The target is a U2A'/phosphoprotein 32 family A C-terminal domain-containing protein from Cucujiformia.

Target sequence: MFFFCFSINKINSLADFQYCKRLEELYIRQNDIRDLNEVVYLQNLSNLKNLWLGENPCSNTEGYRRAVLKALPQLQKLDNIAVTQEELRDAQRNGR

Starting nanobody, numbered sequentially along the chain: EVQLVESGGGLVQAGGSLRLSCVASGIGASLDAMAWYRQPPGNERDWVATIVRRLTEYADSVKGRFTVSRDNAKNTLYLQMNSLEPEDTATYYCWDDDTDIWGQGTLVTVSS

The two are predicted to dock like this:
Amino acid sequence: MFFFCFSINKINSLADFQYCKRLEELYIRQNDIRDLNEVVYLQNLSNLKNLWLGENPCSNTEGYRRAVLKALPQLQKLDNIAVTQEELRDAQRNGR
Amino acid sequence: EVQLVESGGGLVQAGGSLRLSCVASGIGASLDAMAWYRQPPGNERDWVATIVRRLTEYADSVKGRFTVSRDNAKNTLYLQMNSLEPEDTATYYCWDDDTDIWGQGTLVTVSS
């Protein structure tokens, strides 16, 4: 299992993680990711199941969880809260 | 196709240092995400360190003693191992994430 943990850091971009093609878990809580669109860099990580992105500036965005799940439907957990099929279905709706 | 060749292993006394090399050949594309693993005698292969572009991460057992680095001009990945302990005795392998290819390994023996 391939895993990264970068707690209490000043990382401000997810771009480098797009190269971890076998990544299953990313712990990047308490960093400096400001733009929620950064999660698009993780879209092709088909093995990515667990993401901890909380306590980043981007996590204060209204509709944060819905937007992340829309971009990353492969997730099984987001911020240590299990993702349900109902949530995924709702996130894919055109209601933004 | 990618080939990975490790070198630099050998016999060293506890407290000593070694630098391992992993030379990548047979491709023109970048090797963006790579790792070092080790297999102690009679045991399973354990993760040691990862480098992704410029980001690095280490197993707790080697933090502060080992440093992974890369020389892009030589397509070579390094593992600088300092303050070696007998428990560091293992065959060390480099691995490429994109291709899932392993090197043949280089043996490190740390005597007390």

All structures and binding effects described here are computed predictions, not measurements.

The first variant makes three swaps in the binder: Asp32Glu in CDR1, Glu57Gly in CDR2 and Asp97His in CDR3. Asp32 rests against target Tyr19, and Glu57 against target Phe4 and Phe6. Asp97 contacts target Cys20 and hydrogen-bonds with Lys21 and Arg22. The variant is predicted to bind more tightly than the start and becomes the running best.

The pose shifts away from target Tyr19, bringing binder Trp47 onto target Cys5. Glu32 has no lasting contact, and Gly57 only grazes the target. His97 lies against target Phe4, Cys20, Arg22 and Leu23, hydrogen-bonding to the backbone of the last two. A polar ring may suit this partly greasy site better than a carboxylate, though no swap is isolated.

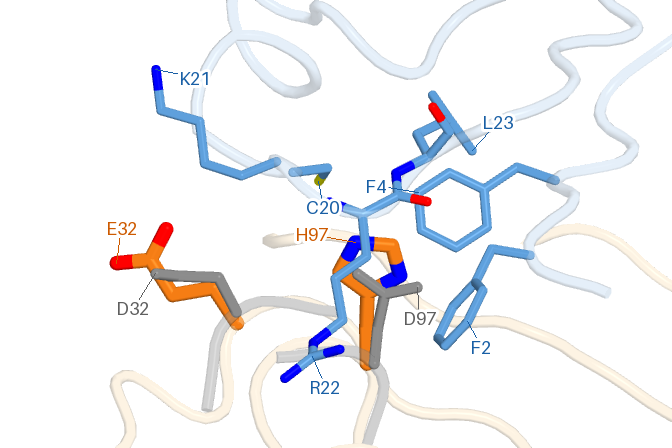
Asp97His and Asp32Glu with target Phe4 and Cys20 to Leu23, the old binder overlaid on the new pose, with old side chains gray, new ones orange and target residues blue. In every panel, a dashed line is a polar contact in that particular model; the discussion ignores those that don't recur across predictions.

Next come Tyr58Asp, Asp98Ser and Asp100Asn. Tyr58 brushes target Cys5, Asp98 bonds through its backbone to target Arg22, and Asp100 touches target Phe2. The swaps are expected to leave the complex about as strong, so the running best stays. Asp58 has no stable contact, Ser98 keeps the backbone bond, and Asn100 touches both Phe2 and Arg22. The two CDR3 charges seem dispensable.

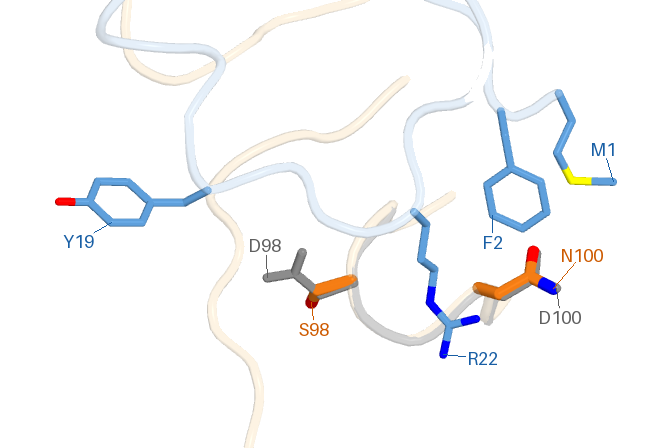
Asp100Asn and Asp98Ser near target Phe2 and Arg22.

Val52Trp, Thr56Gln and Gly57Asp all fall in CDR2. Val52 sits among target Phe4, Phe6, Asp16 and Phe17, while the other two skim Phe6. In silico, affinity declines sharply relative to the running best. No reliable binding mode emerges, but tryptophan may be too large for the space valine fills.

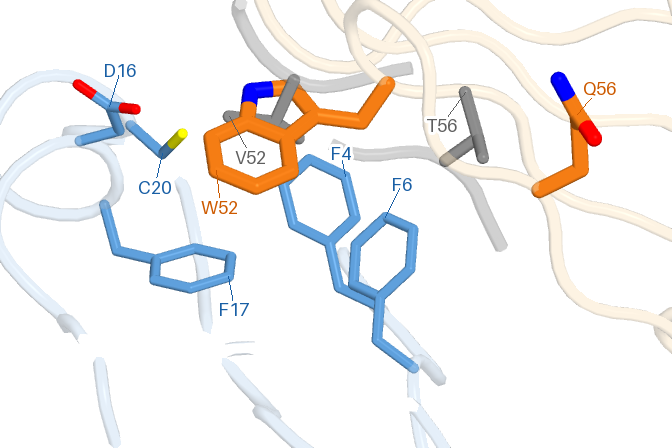
Val52Trp and Thr56Gln with target Phe4, Phe6, Asp16 and Phe17.

Another variant combines Ser30Asn, Gly57Glu and His97Leu. Ser30 is effectively off the interface, Gly57 is at its edge, and His97 spans target Phe4 to Leu23. With these swaps, engagement will likely be severely impaired. The placement is uncertain. Leucine cannot make histidine's side-chain hydrogen bonds, and glutamate brings charge back beside target Phe6; either could contribute.

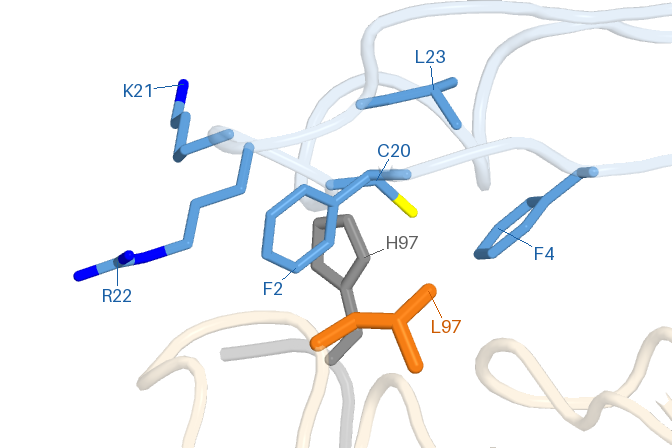
His97Leu with target Phe4, Cys20, Arg22 and Leu23.

Arg53Lys, Tyr58Val and His97Glu alter a salt bridge to target Asp16, a glancing contact with target Cys5 and the histidine site, respectively. Predicted recognition of the target is poorer. Lys53 keeps the bridge, and Val58 still brushes Cys5. Glu97 hydrogen-bonds to the target backbone but loses Phe4 and Leu23. That lost packing may explain the decline, which comes despite a new salt bridge from binder Asp98 to target Lys21.

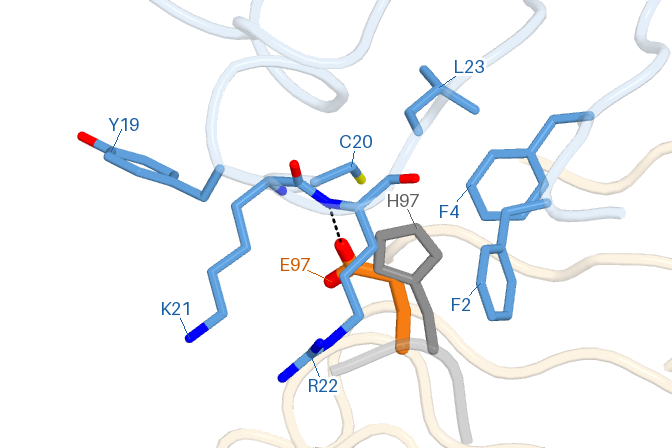
His97Glu with target Phe4 and Cys20 to Leu23.

Thr50Ser, Arg53Asn and Gly57Ser return to CDR2. Thr50 lies against target Phe4 and Phe6, Arg53 pairs with target Asp16, and Gly57 hardly reaches target Cys5 and Phe6. Relative to the running best, the swaps seem to favor complex formation in the model, and all are carried forward.

Ser50 keeps both phenylalanines, Asn53 trades the salt bridge for a hydrogen bond, and binder Trp95 gains target Phe4. Ser57 rests on Phe6 and hydrogen-bonds to target Asn9 and the Cys5 backbone. A small hydroxyl plausibly fastens CDR2 to this strand without crowding it, although the credit cannot be divided.

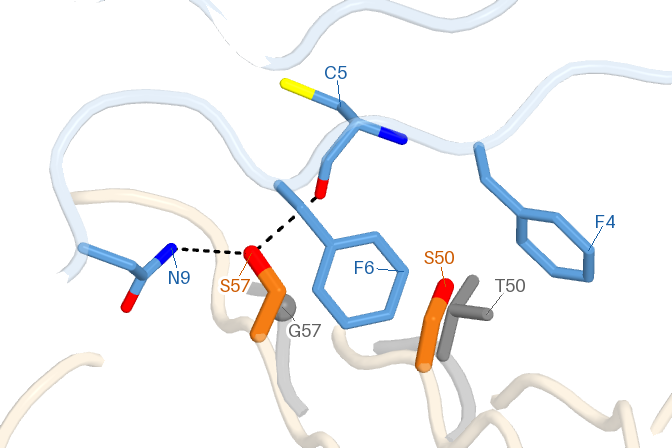
Thr50Ser and Gly57Ser with target Phe4, Cys5, Phe6 and Asn9.

Ser50Thr, Ser57Glu and His97Asp restore starting residues at the phenylalanine contact, the strand hydrogen bonds and the histidine site. The modelled complex is much weaker than the running best, and its arrangement is unresolved. Thr50 was tolerated earlier, so the two acids beside hydrophobic target residues are the likelier cause.

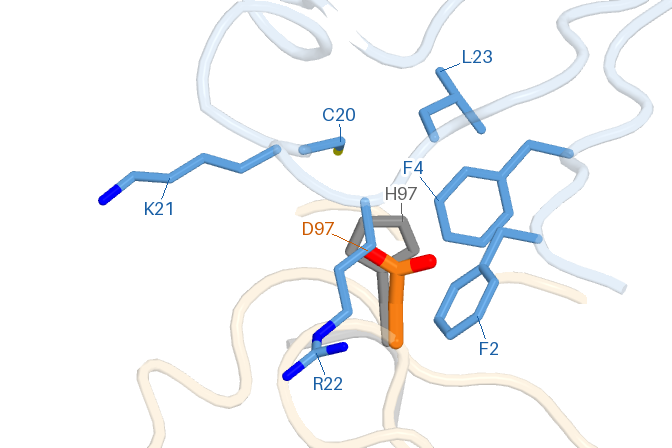
His97Asp, overlaid on the earlier pose, with target Phe4, Cys20, Arg22 and Leu23.

The next swaps are Leu55Pro, Ser57Gly and Thr99Ser. Leu55 nestles among target Phe6, Ile11, Asp16 and Phe17, Ser57 bonds to target Cys5 and Asn9, and Thr99 grazes target Arg22. Together they are expected to weaken the complex greatly. Pro55 loses both phenylalanines, Gly57 loses the hydrogen bonds, and Ser99 stays peripheral. Since glycine served in an earlier running best, proline's short reach and rigid backbone probably add to the damage.

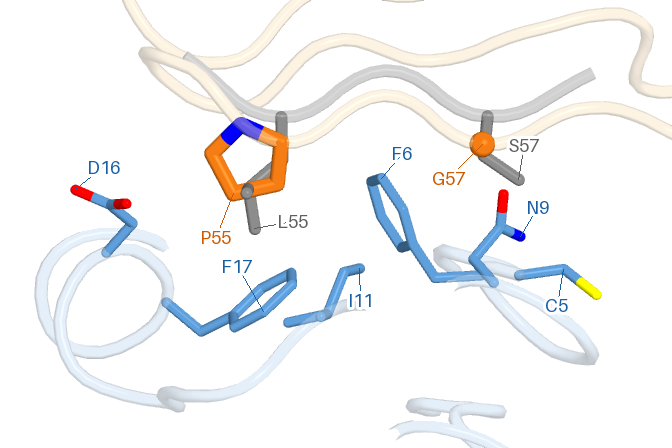
Leu55Pro and Ser57Gly with target Cys5, Phe6, Asn9 and Phe17.

Ala33Phe, Val52Tyr and Thr56Tyr introduce aromatic rings. Ala33 touches target Phe4, Val52 sits in the neighboring phenylalanine cluster, and Thr56 skims target Phe6 and Asn9. Computed affinity falls far below the running best. With no dependable pose, crowding is only an inference, but it agrees with the Trp52 variant.

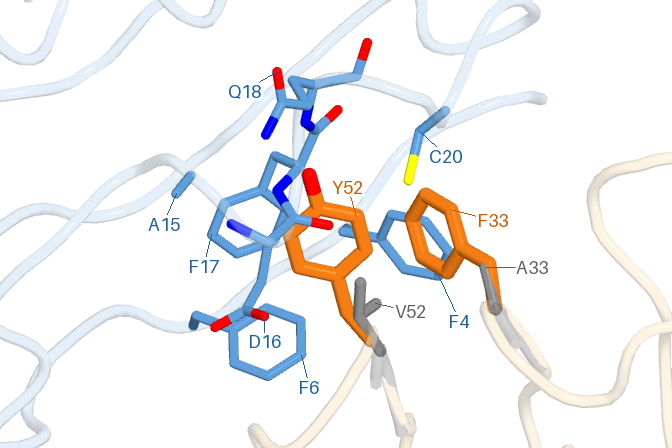
Val52Tyr and Ala33Phe, overlaid on the earlier pose, with target Phe4, Phe6 and Phe17.

Asn53Val, Leu55Trp and Ser57Asn replace the hydrogen bond to target Asp16, the leucine beside target Ile11 and the serine at the strand. Engagement is predicted to be impaired. Val53 touches Asp16 without bonding, while Trp55 keeps leucine's partners and hydrogen-bonds to Asp16 itself. Asn57 reproduces serine's contacts. Binder Trp47 loses target Cys5, however, so the larger side chains may disturb the fit.

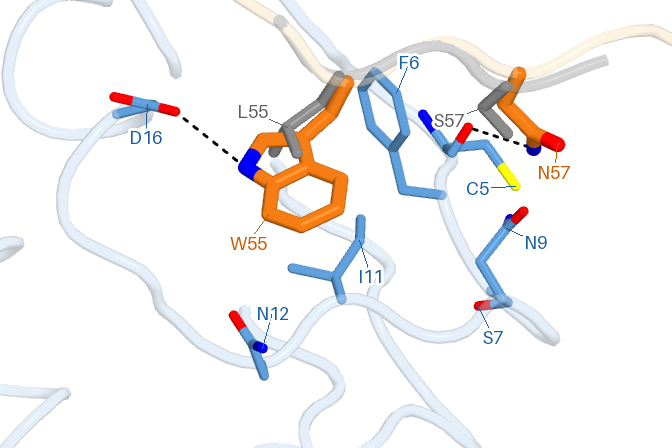
Leu55Trp and Ser57Asn with target Cys5, Phe6, Asn9, Ile11 and Asp16.

In the variant with Ser50Asn, Asp98Thr and Thr99Ser, the old serine lies against target Phe4 and Phe6, and the other two adjoin target Arg22. Modelled recognition is far poorer. Yet the contacts persist, and Asn50 even adds a hydrogen bond to the target's Cys5 backbone. The contacts do not explain this result, though position 50 may have little spare room.

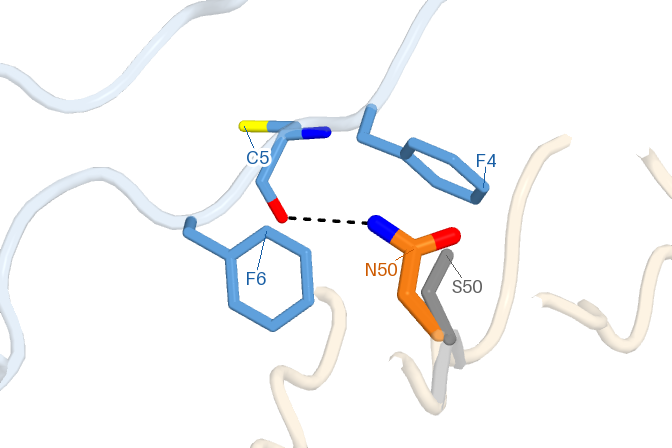
Ser50Asn with target Phe4, Cys5 and Phe6.

Ser50Leu, Leu55Ile and Ser57Ile change three residues that all contact target Phe6, with Ser57 also bonding to Cys5 and Asn9. The prediction is that they strongly disfavor complex formation. Leu50 and Ile55 keep their neighbors, but Ile57 forms no hydrogen bonds, and binder Trp47 leaves target Cys5. Hydrophobic bulk apparently cannot substitute for a close, polar fit along the strand.

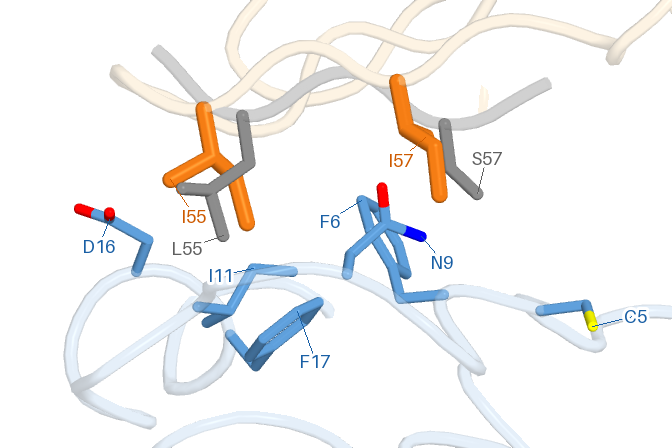
Leu55Ile and Ser57Ile with target Cys5, Phe6, Asn9, Ile11 and Phe17.

Leu55Gly, Ser57Phe and Asp98Thr involve the contact with target Ile11 and Phe17, the strand hydrogen bonds and the backbone link to target Arg22. This variant is predicted to bind much less tightly than the running best, with no trustworthy pose. Glycine would leave the hydrophobic patch uncovered, while phenylalanine puts a large ring where a hydroxyl fitted.

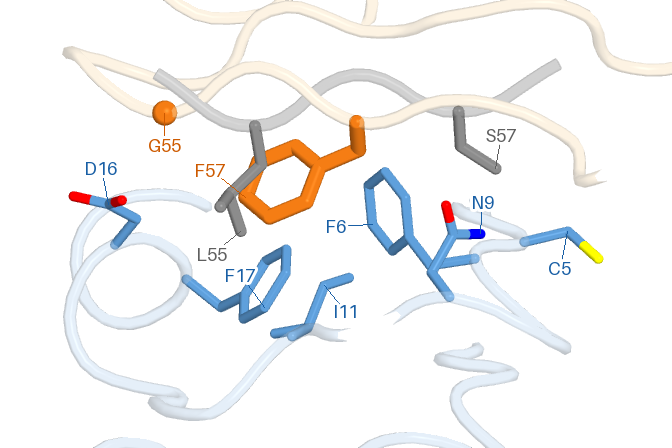
Ser57Phe and Leu55Gly with target Cys5, Phe6, Asn9, Ile11 and Phe17.

Trp95Leu, Asp98Tyr and Asp100Val lie in CDR3. Trp95 covers target Phe2 and Phe4, Asp98 bonds to target Arg22, and Asp100 touches Phe2. A large weakening is expected, and the binder cannot be placed with confidence. Losing tryptophan's broad aromatic face is a plausible cause, though the hydrophobic replacements at 98 and 100 may also matter.

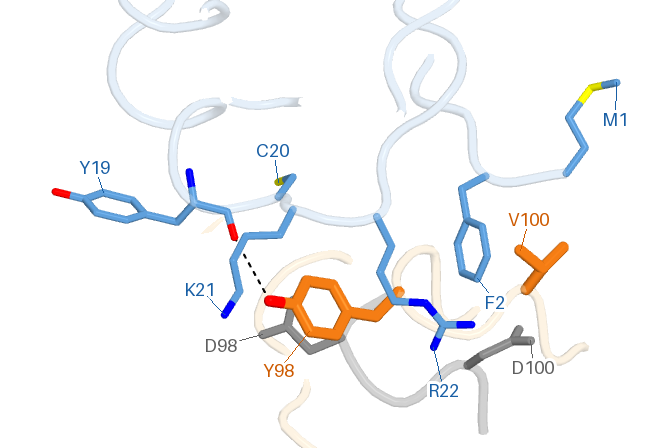
Asp98Tyr and Asp100Val near target Phe2 and Arg22.

Val52Ile, Leu55Val and Asp100Leu follow. Val52 and Leu55 share target Phe6, Asp16 and Phe17, and Asp100 meets target Phe2. In silico, affinity drops steeply. There is no reliable pose to inspect, but such modest CDR2 swaps suggest that shape matters here as well as hydrophobicity. Leu100 could also be responsible.

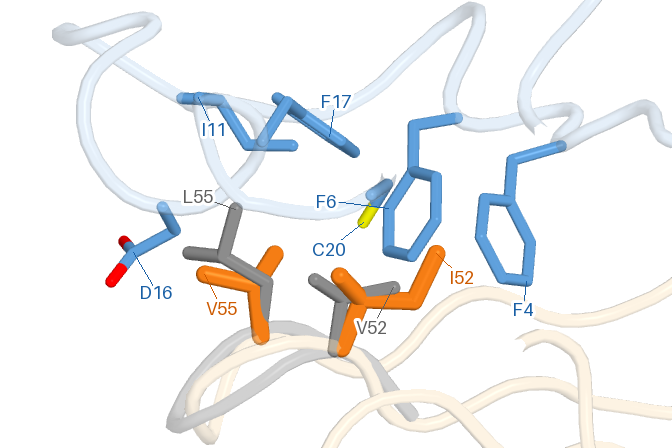
Val52Ile and Leu55Val, overlaid on the earlier pose, with target Phe4, Phe6, Ile11 and Phe17.

Val52Gly, Thr56Asp and Ser57Asn change the valine in the target's phenylalanine cluster and two residues beside target Phe6 and Asn9. Predicted engagement is badly impaired, and the binding mode is unclear. Asn57 kept its hydrogen bonds in an earlier variant, so a cavity at 52 or the added charge at 56 seems more suspect.

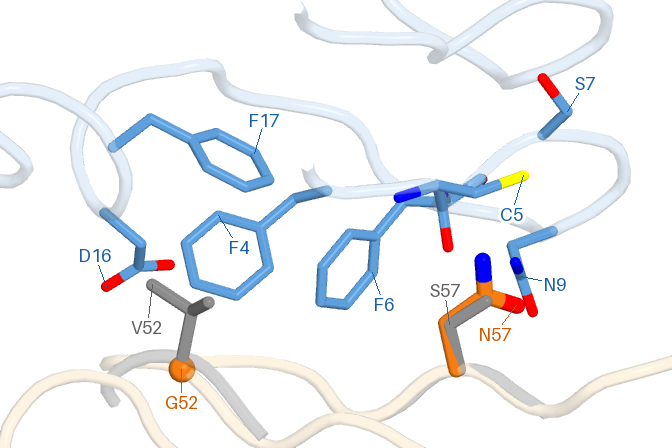
Val52Gly and Ser57Asn, overlaid on the earlier pose, with target Phe4, Phe6, Asn9 and Phe17.

The overall best is the sixth variant, which differs from the start by Asp32Glu, Thr50Ser, Arg53Asn, Glu57Ser and Asp97His. It is predicted to bind far better than the start, through a confidently modelled interface.

Final sequence: EVQLVESGGGLVQAGGSLRLSCVASGIGASLEAMAWYRQPPGNERDWVASIVNRLTSYADSVKGRFTVSRDNAKNTLYLQMNSLEPEDTATYYCWDHDTDIWGQGTLVTVSS

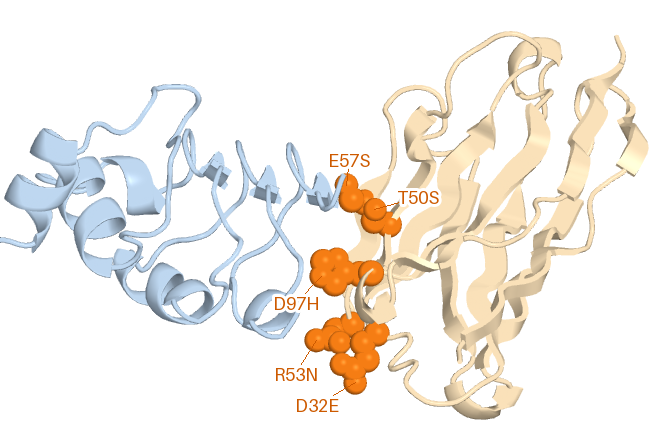
The whole final complex, with the target pale blue, the binder pale orange and side chains that differ from the start as orange spheres.

The predictions favor a binder that fits closely over target Phe2, Phe4, Phe6 and Phe17 and hydrogen-bonds around their edges. Because swaps always came in groups, each preference is an inference. The hydrophobic contacts come from medium aliphatic side chains at binder Val52 and Leu55, a small Ala33, and aromatic rings at Trp95 and framework Trp47. Position 50 appears to need a small residue such as serine.

For the polar contacts, the predictions favor serine at binder 57, reaching target Asn9 and the Cys5 backbone, and histidine at 97, combining packing with bonds to the target's Arg22 and Leu23 backbone. Target Asp16 is met by a hydrogen bond from binder Asn53 and a salt bridge from Arg54. Binder positions 98 and 100 accept serine and asparagine in place of their acids.

The modelled outcomes argue against acids at 57 or 97, bulky residues at 50 or 57, and either enlarging or shrinking Val52 and Leu55. An added hydrogen bond or salt bridge does not by itself signal better predicted binding.